Q: Which surface does this antibody Fv cover on its target, a bacterial regulatory protein of the ArsR family from Pseudomonadota?

The target is: MSEKTTHPSVEEIELSAVLAALVDAKRRYIVQEFLKLEKGTERHCSAFNLNLSKATTSHHFRKLREAGLISQTDLGNRSVATLRYDDIEQRFPGLLALIANEDNDGVTS

The starting heavy (HC) and light (LC) variable domains are: VH: QVQLKESGPGILQPSQTLSLTCSFSGFSLATDVGGVSWIRQPSGKGLEWLAHIWLSGNTNYNPSLKSRLKISKDTSNNQVFLKITSVDTADTATYYCVQNHYDYWGQGTSVTVSS VL: DIVLTQSPGSLAVSLGQRATISCRASESVDGLPVPYLHWYQQKPGQPPKLLIYRASNRESGIPDRFSGSGSRTDFTLTINPVEADDVATYYCQQSHERPPTFGAGTKLEIK

Predicted complex (target, then binder):
């Protein structure tokens, strides 16, 4: 049996887990890229041009998923993710705005 | 150079099923798109969003039309499809497929449901 | 559904003058970092063309005489100065909530 992709419910999203996930600049960059898109937009986890191995990219998305920042759907041979915008705003109003406004130019260069 | 092109039957009769195809190039459903929408516009009137299909295969429908709409895709052939069942004259419009947050529109295909 | 009400339904403006088009939403369309309210130009026989996205950002290739402003429920598209090429119908569109919806349009003419 394959392992299920799990996500915390909105009530299980904890500030300490979210902050721990956002310590890493690459993960903040991923959130920023989602915030540039229409709310609810899905992207392949490989589409963020992180210049990282598949294993490292998968690790970053898993950390974001486990913290409750993204929802990830396993399509078998690939995964797509979307930002849990409304859930994070419900739990922590203003957090995403802070991330959206950060200058992250150095992360992908 | 993202390009989208709609094709459809042109003319059909009430009660038939309208089948539309969006073919596109310059991007890939497998990697590069936020999904594809269908939007229609009756002659001389405003725009109405119909449906969207995401990379995951998840779909969203306009609630006022949901029972009559089916959107689907063929990722390997870069095509998205829309079916509208039980058409009537109110479904006469130009139909557009639209990509990337409405930045890229096809030229539209005219559909007339004659009484 | 979020209803978008545009005003006026049509307007006639002299070349070189300012045109102002209003869009009012039935509920807030604010998002992050800016509202999910967009403006399109449509000429007869053509698909709509994106002018302004997320309230105030000009799409690539759009002249700076087009500008957008507003937040929450009240939005404005300004064309200054108006040129002959601007004769078209203009639509606002929200993508804050599903279904995305459009205003009924504002027809701009040169008088």
């Amino acid at each position: 049996m394959s392992e299920k992709t799990t996500h915390p419910s909105v009530e299980e999203i904890e500030l300490s887990a979210v902050l721990a996930a956002l310590v890493d600049a690459k993960r903040r960059y991923i959130v920023q890229e989602f915030l540039k898109l229409e709310k609810g937009t899905e992207r392949h986890c490989s589409a963020f041009n992180l210049n990282l191995s598949k294993a490292t990219t998968s690790h970053h998305f898993r950390k974001l998923r486990e913290a409750g920042l993204i929802s990830q759907t396993d399509l078998g041979n690939r995964s797509v993710a979307t930002l849990r915008y409304d859930d994070i705003e419900q739990r922590f109003p203003g957090l995403l705005a802070l991330i959206a406004n950060e200058d992250n130019d150095g992360v992908t260069s | 150079q993202v390009q989208l092109k709609e094709s459809g039957p042109g003319i059909l009769q009430p009660s038939q099923t309208l089948s539309l195809t969006c073919s596109f190039s310059g991007f890939s459903l497998a990697t590069d798109v936020g999904g594809v929408s269908w939007i229609r516009q009756p002659s001389g009137k405003g725009l109405e969003w119909l449906a969207h299909i995401w990379l995951s295969g998840n779909t969203n429908y306009n609630p006022s039309l949901k029972s009559r709409l089916k959107i689907s895709k063929d990722t390997s052939n870069n095509q998205v499809f829309l079916k509208i069942t039980s058409v009537d004259t109110a479904d006469t419009a130009t139909y557009y497929c639209v990509q990337n947050h409405y930045d890229y529109w096809g030229q539209g295909t005219s559909v007339t449901v004659s009484s | 559904d979020i209803v978008l009400t545009q005003s006026p339904g049509s307007l006639a403006v002299s070349l070189g003058q300012r045109a102002t088009i209003s869009c009012r939403a039935s509920e807030s369309v604010d998002g992050l970092p800016v509202p999910y309210l967009h403006w399109y130009q449509q000429k007869p026989g053509q698909p709509p063309k994106l002018l302004i996205y997320r309230a105030s950002n000009r799409e690539s290739g759009i002249p700076d005489r087009f500008s957008g402003s507003g937040s929450r429920t009240d939005f404005t598209l300004t064309i200054n100065p108006v040129e002959a090429d601007d004769v078209a119908t203009y639509y606002c569109q929200q993508s804050h909530e599903r279904p995305p919806t459009f205003g009924a349009g504002t027809k701009l003419e040169i008088k």

A: Numbering each chain sequentially, the site runs from helical Gln32, Leu35 and Lys36 into the target's Leu37 to His44 loop. It also includes Thr73, Leu75, Arg78 and Val80, and helical Tyr85, Leu96, Ala97 and Ala100. All structures and outcomes here are computed, with no experiment behind them. The starting design has no reliable placement on the target.

Q: Does HC Trp54Tyr + HC His101Arg leave predicted binding unchanged?

A: No, it goes down. CDR-H2 gets a smaller aromatic and CDR-H3 a positive charge, but neither design docks convincingly, so contacts cannot explain the drop.

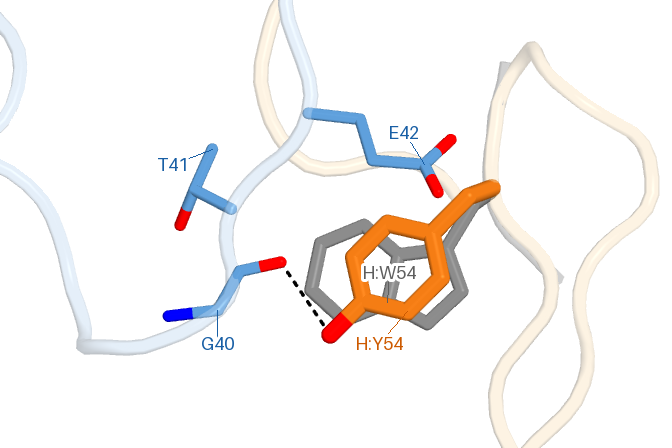
HC Trp54Tyr near target Gly40, Thr41 and Glu42, with the old side chain gray, the new one orange and target residues blue. These views use one predicted model apiece and draw its polar contacts as dashes; some don't hold up in repeat predictions, and the text doesn't count them.

Q: Is binding expected to get worse or better with HC Leu29Phe + HC Ser56Gly + LC Leu32His?

A: Worse, most likely. CDR-H1 gains a ring, CDR-H2 loses a hydroxyl and CDR-L1 becomes more polar, with no dependable pose emerging.

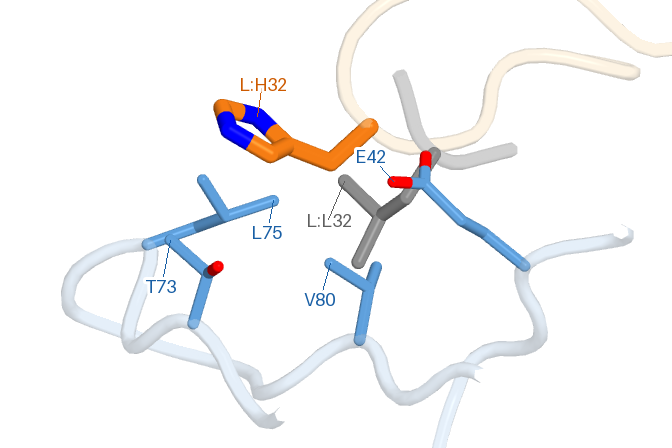
LC Leu32His near target Glu42, Thr73, Leu75 and Val80, with the old binder overlaid on the new pose.

Q: Does HC Leu55Tyr + LC Arg54Phe give better predicted affinity than the best design so far?

A: No, poorer. Aromatics in CDR-H2 and CDR-L2 offer broad packing surfaces, yet the binder's position stays uncertain.

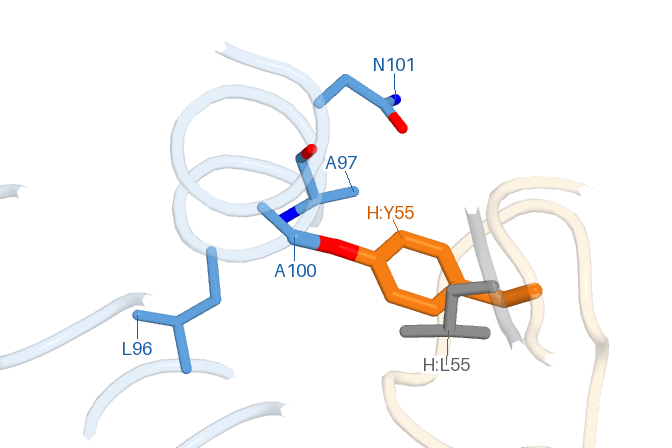
HC Leu55Tyr near target Leu96, Ala97 and Ala100, with the old binder overlaid on the new pose.

Q: Does HC Gly34Pro + HC Ser56Ala + HC His101Phe leave modelled binding unchanged?

A: No, it falls. Proline restricts the CDR-H1 backbone and the other substitutions remove hydrogen-bonding groups, but there are no trustworthy contacts to interpret.

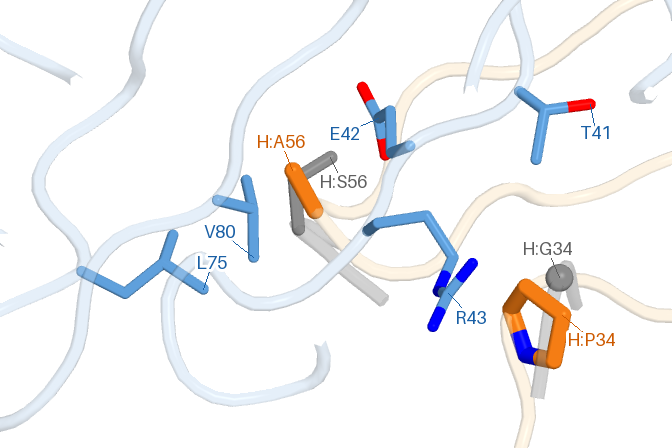
HC Ser56Ala + HC Gly34Pro near target Thr41, Glu42 and Arg43.

Q: Is the prediction worse or better with HC Gly34His + HC Leu55Thr?

A: Worse, most likely. A ring replaces the flexible CDR-H1 glycine, and CDR-H2 trades leucine for something smaller and more polar. The pose remains unresolved.

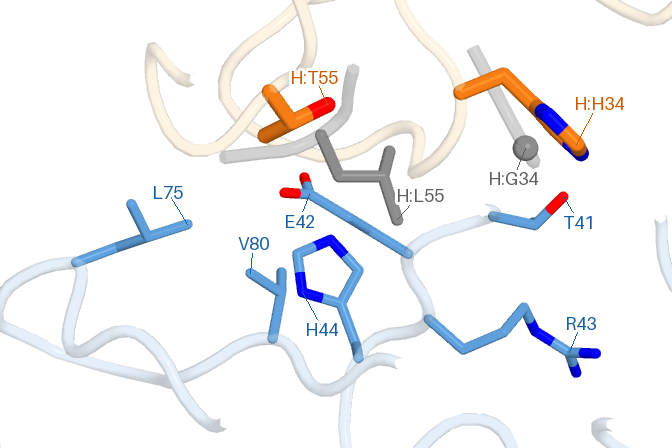
HC Leu55Thr + HC Gly34His near target Glu42, Arg43 and His44.

Q: Does HC Ser56Thr + HC Asn58Ser + HC Asn60Arg + LC Tyr36Phe improve computed affinity?

A: No, it is poorer. This step reshuffles polar groups in CDR-H2 and removes a CDR-L1 hydroxyl without settling the binder anywhere.

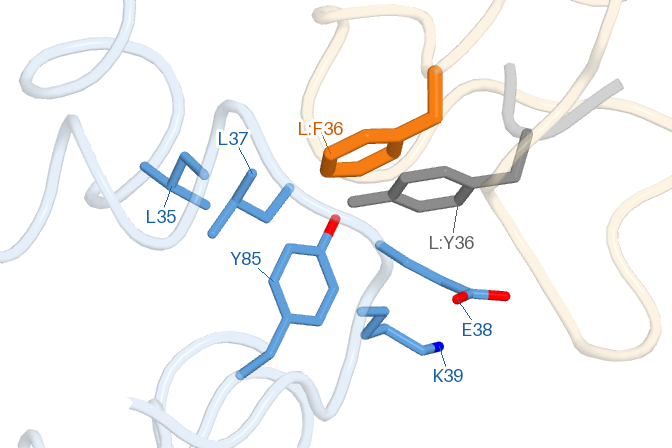
LC Tyr36Phe near target Leu35, Leu37, Glu38 and Tyr85.

Q: Does predicted binding stay the same with HC Leu55Arg + HC His101Leu + LC His96Ser?

A: No, it goes down. CDR-H2 gains a charge, while CDR-H3 and CDR-L3 each lose a histidine. With the docking uncertain, the cause is unclear.

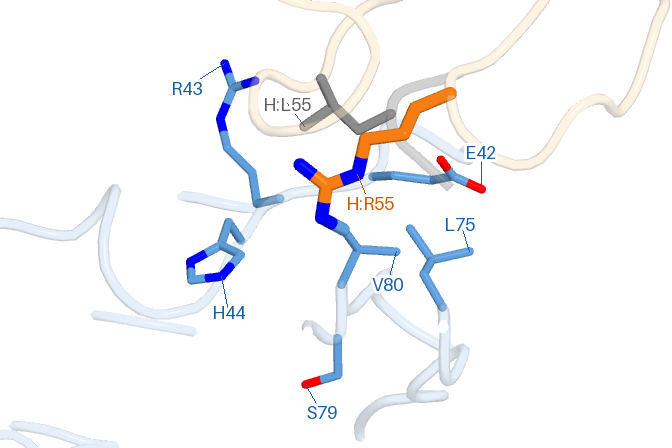
HC Leu55Arg near target Glu42, His44, Leu75 and Val80.

Q: Should we expect worse or better binding from HC Ser56Glu + LC His38Met?

A: Worse, most likely. An acid in CDR-H2 and a flexible nonpolar side chain in CDR-L1 yield no credible interface.

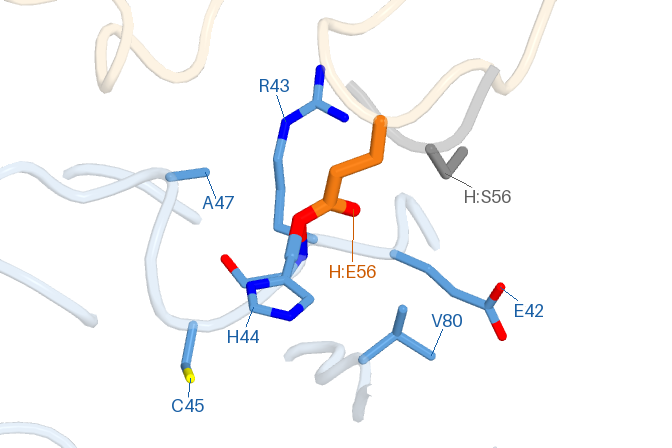
HC Ser56Glu near target Glu42, Arg43 and His44, with the old binder overlaid on the new pose.

Q: Does HC Trp54Leu + HC His101Pro + LC Arg98Asp beat the best design so far on predicted affinity?

A: No, it is poorer. CDR-H2 loses bulk, CDR-H3 gains a rigid proline and a CDR-L3 charge reverses, again without a firm placement.

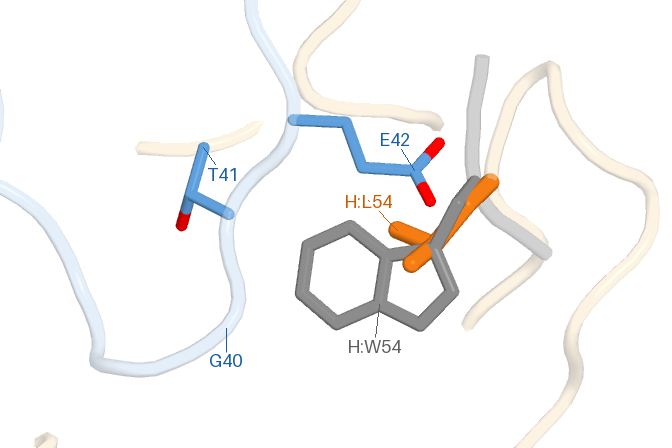
HC Trp54Leu near target Gly40, Thr41 and Glu42.

Q: Does HC Leu29Phe + HC Leu55Pro + LC Leu32Tyr + LC Arg54Leu leave computed binding unchanged?

A: No, it drops. Both first CDRs gain rings, CDR-H2 gains a proline and CDR-L2 loses a charge. No clear pose accounts for the result, and the start remains the best design so far.

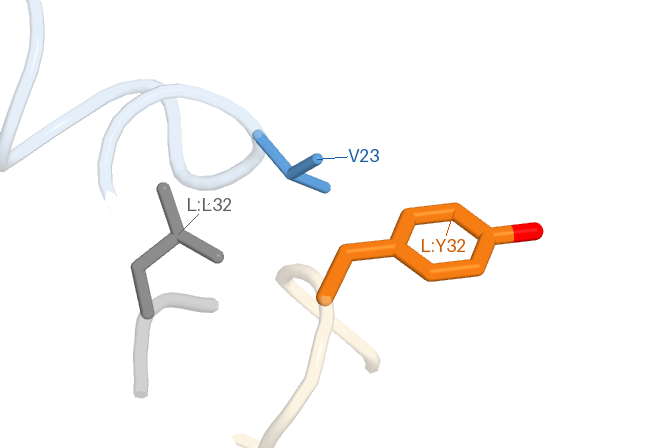
LC Leu32Tyr near target Val23, with the old binder overlaid on the new pose.

Q: Is binding predicted to get worse or better with HC Trp54Leu + HC Asn60Tyr?

A: Much better, most likely. A well-defined pose appears, with HC Leu54 resting against target Glu42. HC Tyr60 makes no lasting target contact, though it might shape CDR-H2. The same leucine has already appeared in a losing step, so it cannot take the credit alone. Both substitutions carry forward.

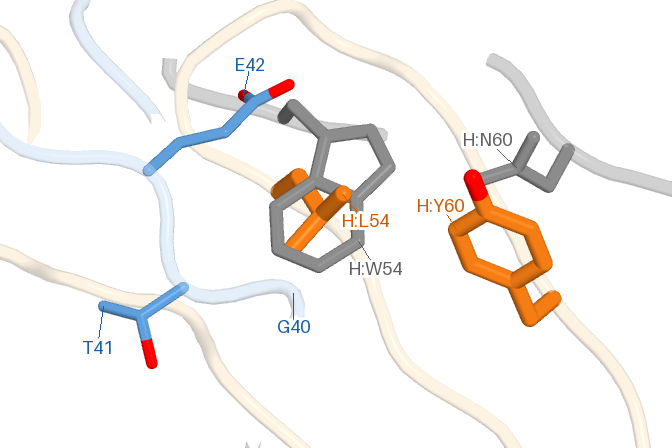
HC Trp54Leu + HC Asn60Tyr near target Gly40, Thr41 and Glu42.

Q: Does HC Gly57Asp + LC Leu32Met give better predicted affinity than the best design so far?

A: Yes, better. Neither position touches the target consistently, before or after. Nearby HC Leu55 moves its packing from target Glu42 to His44, which suggests a CDR-H2 adjustment, but the contacts don't really explain the gain. Both substitutions are kept.

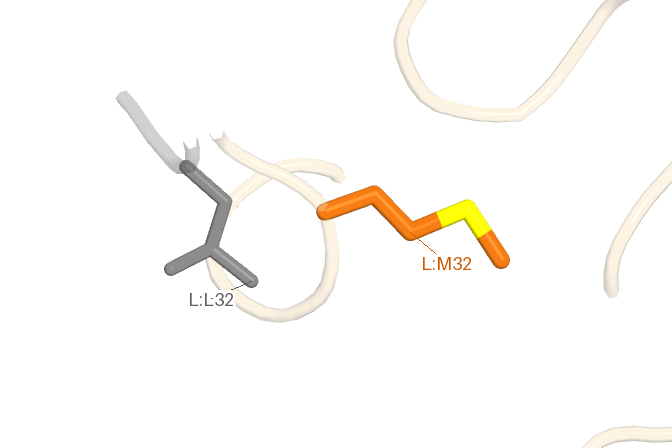
LC Leu32Met, with the old binder overlaid on the new pose and no target residue close enough to draw.

Q: Does HC Asn100Thr + LC Met32Leu + LC Pro33Ile + LC Tyr36Phe leave modelled binding unchanged?

A: No, it goes up. The pose shifts, and the restored LC Leu32 nestles against target Leu35, Tyr85, Leu96 and Ala97, where methionine had no stable contact. LC Pro33 only grazed the target, whereas isoleucine packs against its Gln32, Leu35, Lys36 and Ala100. Burying this largely hydrophobic patch plausibly helps.

LC Phe36 gives up the tyrosine's hydrogen bond to the target Leu35 backbone and its packing with Leu35, Lys39 and Tyr85, lying instead along Lys36, Leu37 and Glu38. HC position 100, in CDR-H3, stays out of steady contact.

Elsewhere, LC Ser95 gains a hydrogen bond to target Glu38, LC Val34 meets target Lys36 and HC Ser56 meets target Thr73, while HC Leu55 loses its packing on target Arg43, His44 and Val80. The substitutions carry forward together, none isolated as the cause.

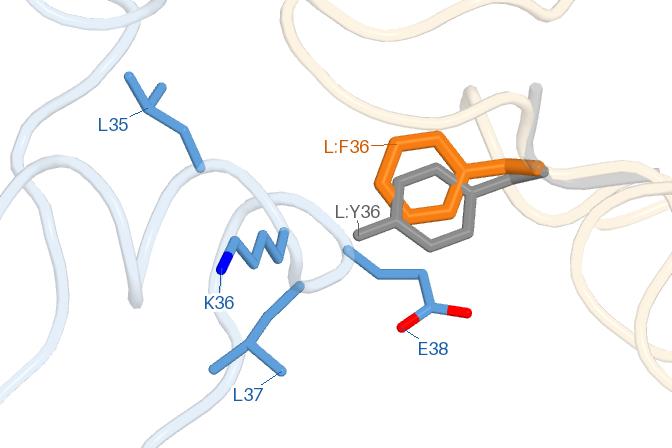
LC Tyr36Phe near target Leu35, Lys36, Leu37 and Glu38, with the old binder overlaid on the new pose.

Q: Is the prediction worse or better with HC Thr31Trp + LC Ser95Lys?

A: Worse, most likely. In CDR-H1, tryptophan keeps the backbone hydrogen bond to target His44 and adds packing on Asn77 and Arg78. In CDR-L3, lysine still touches target Glu38 but loses the serine's hydrogen bond, despite its complementary charge. That loss may outweigh the added packing, and neither substitution is kept.

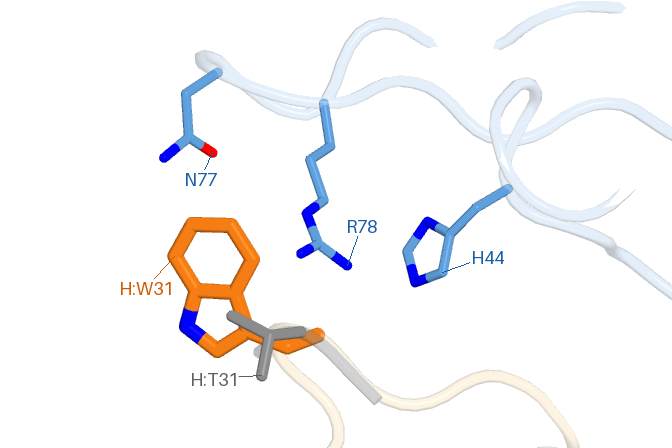
HC Thr31Trp near target His44, Asn77 and Arg78.

Q: Does HC Leu55Met + LC Phe36Asp + LC Arg98Leu improve computed affinity?

A: No, it is far poorer, and the pose becomes unreliable. HC Leu55 only brushes the target, but the other substitutions remove firmer contacts. Aspartate replaces the LC Phe36 ring with a negative charge near target Glu38, and leucine cannot reproduce LC Arg98's hydrogen bond to the target Lys39 backbone. Either could be responsible, and the set is discarded.

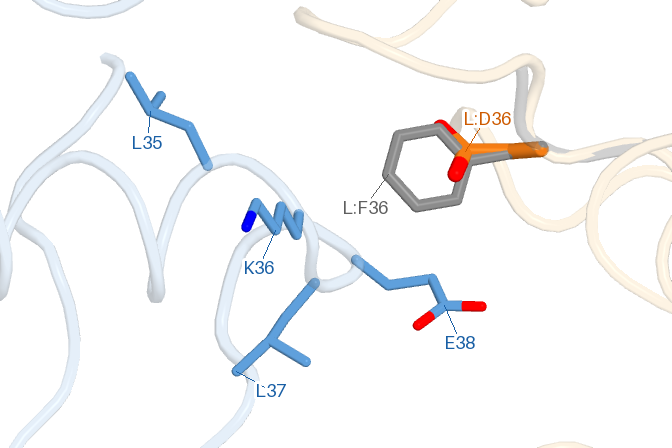
LC Phe36Asp near target Lys36, Leu37 and Glu38, with the variant overlaid on the earlier design's pose.

Q: Does LC Phe36Met + LC Ser95Asp leave predicted binding unchanged?

A: No, it falls sharply, and the binder loses its defined placement. Methionine lacks the flat ring that lies along target Lys36 to Glu38, and aspartate puts an acid where serine hydrogen-bonds to target Glu38. Poorer packing and charge repulsion are both plausible, and the pair is dropped.

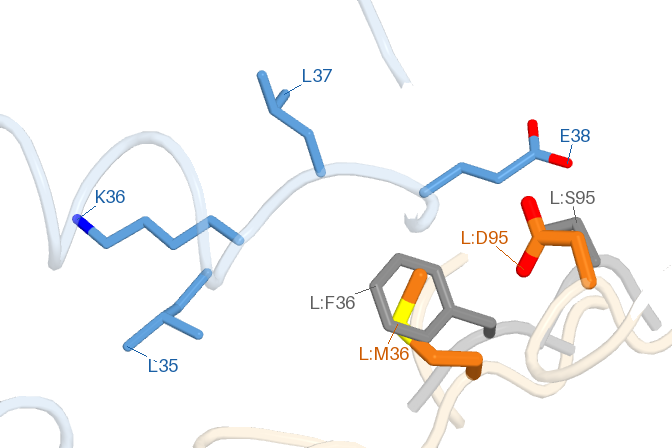
LC Phe36Met + LC Ser95Asp near target Leu35, Lys36, Leu37 and Glu38.

Q: Is binding expected to get worse or better with HC Leu54Trp + LC Asn57Asp + LC Glu59Ala?

A: Better, most likely. HC Leu54 reaches only target Glu42, while the restored tryptophan spreads across Gly40, Thr41 and Glu42. A broad ring may suit this stretch because glycine leaves the backbone accessible. Neither LC position has a steady target contact before or after, though indirect effects are possible. Leucine's part in an earlier gain warns that the rest of the design matters. All three substitutions carry forward.

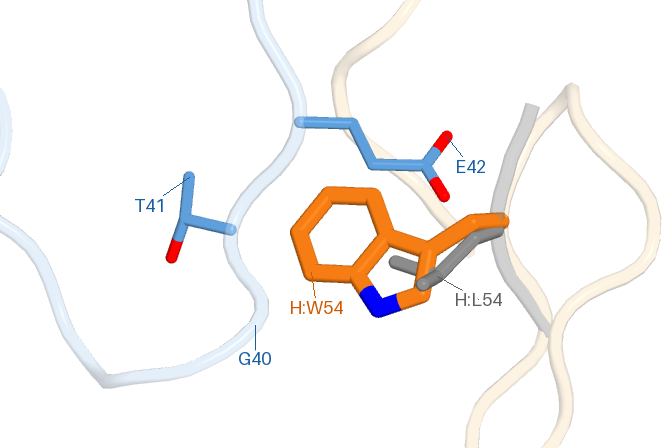
HC Leu54Trp near target Gly40, Thr41 and Glu42.

Q: Does HC Trp54Leu + LC Leu32Ile + LC Arg98Asp give better predicted affinity than the best design so far?

A: No, far poorer. HC Leu54 retreats to target Glu42 alone. LC Ile32, branching closer to its backbone than leucine, keeps target Tyr85, Leu96 and Ala97 but loses Leu35 and Ala100. LC Asp98 forfeits the hydrogen bond to the target Lys39 backbone. A new backbone hydrogen bond from HC Ala30 to target Arg78 apparently cannot compensate, and the set is rejected.

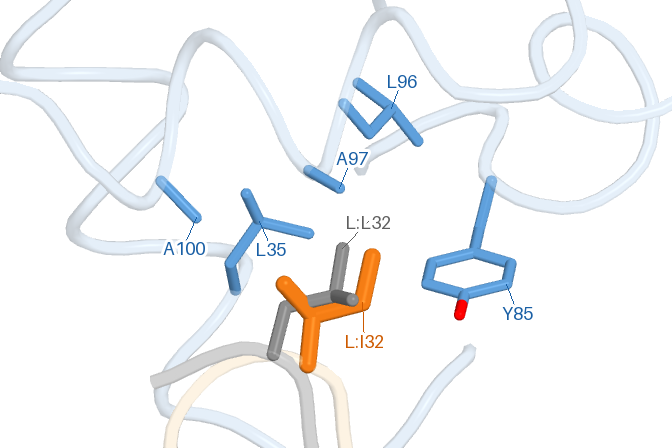
LC Leu32Ile near target Leu35, Tyr85, Leu96, Ala97 and Ala100.

Q: Which design is best overall?

A: The one from the step with HC Leu54Trp, which has a confidently modelled interface and is predicted to bind far better than the start. Its net substitutions are HC Gly57Asp + HC Asn60Tyr + HC Asn100Thr + LC Pro33Ile + LC Tyr36Phe + LC Asn57Asp + LC Glu59Ala.

Its sequence is: VH: QVQLKESGPGILQPSQTLSLTCSFSGFSLATDVGGVSWIRQPSGKGLEWLAHIWLSDNTYYNPSLKSRLKISKDTSNNQVFLKITSVDTADTATYYCVQTHYDYWGQGTSVTVSS VL: DIVLTQSPGSLAVSLGQRATISCRASESVDGLIVPFLHWYQQKPGQPPKLLIYRASDRASGIPDRFSGSGSRTDFTLTINPVEADDVATYYCQQSHERPPTFGAGTKLEIK

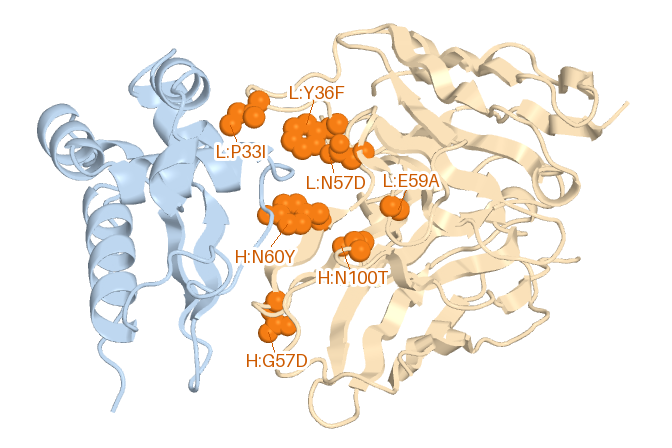
The whole final complex, with the target pale blue, the binder pale orange and side chains that differ from the start as orange spheres.

Q: What does this target want from a binder?

A: The predictions favor aliphatic side chains, LC Leu32 and Ile33, on the target's helical patch around Leu35, Tyr85, Leu96, Ala97 and Ala100. Along the target loop they favor flat aromatics: LC Phe36 over Lys36 to Glu38, and HC Trp54 over Gly40 to Glu42.

Hydrogen bonds complete the modelled interface. LC Ser95 pairs with target Glu38, HC Ser56 and Asn58 with target Glu42, HC His101 with target Arg43, and the HC Thr31 backbone with target His44. LC Arg54 and Arg98 reach the backbone of target Lys36 and Lys39, respectively.

The predictions argue against acids at LC positions 36, 95 and 98, giving up the LC Phe36 ring, and replacing the small LC Ser95 with lysine. Every step combines substitutions, so these preferences are inferences about individual positions.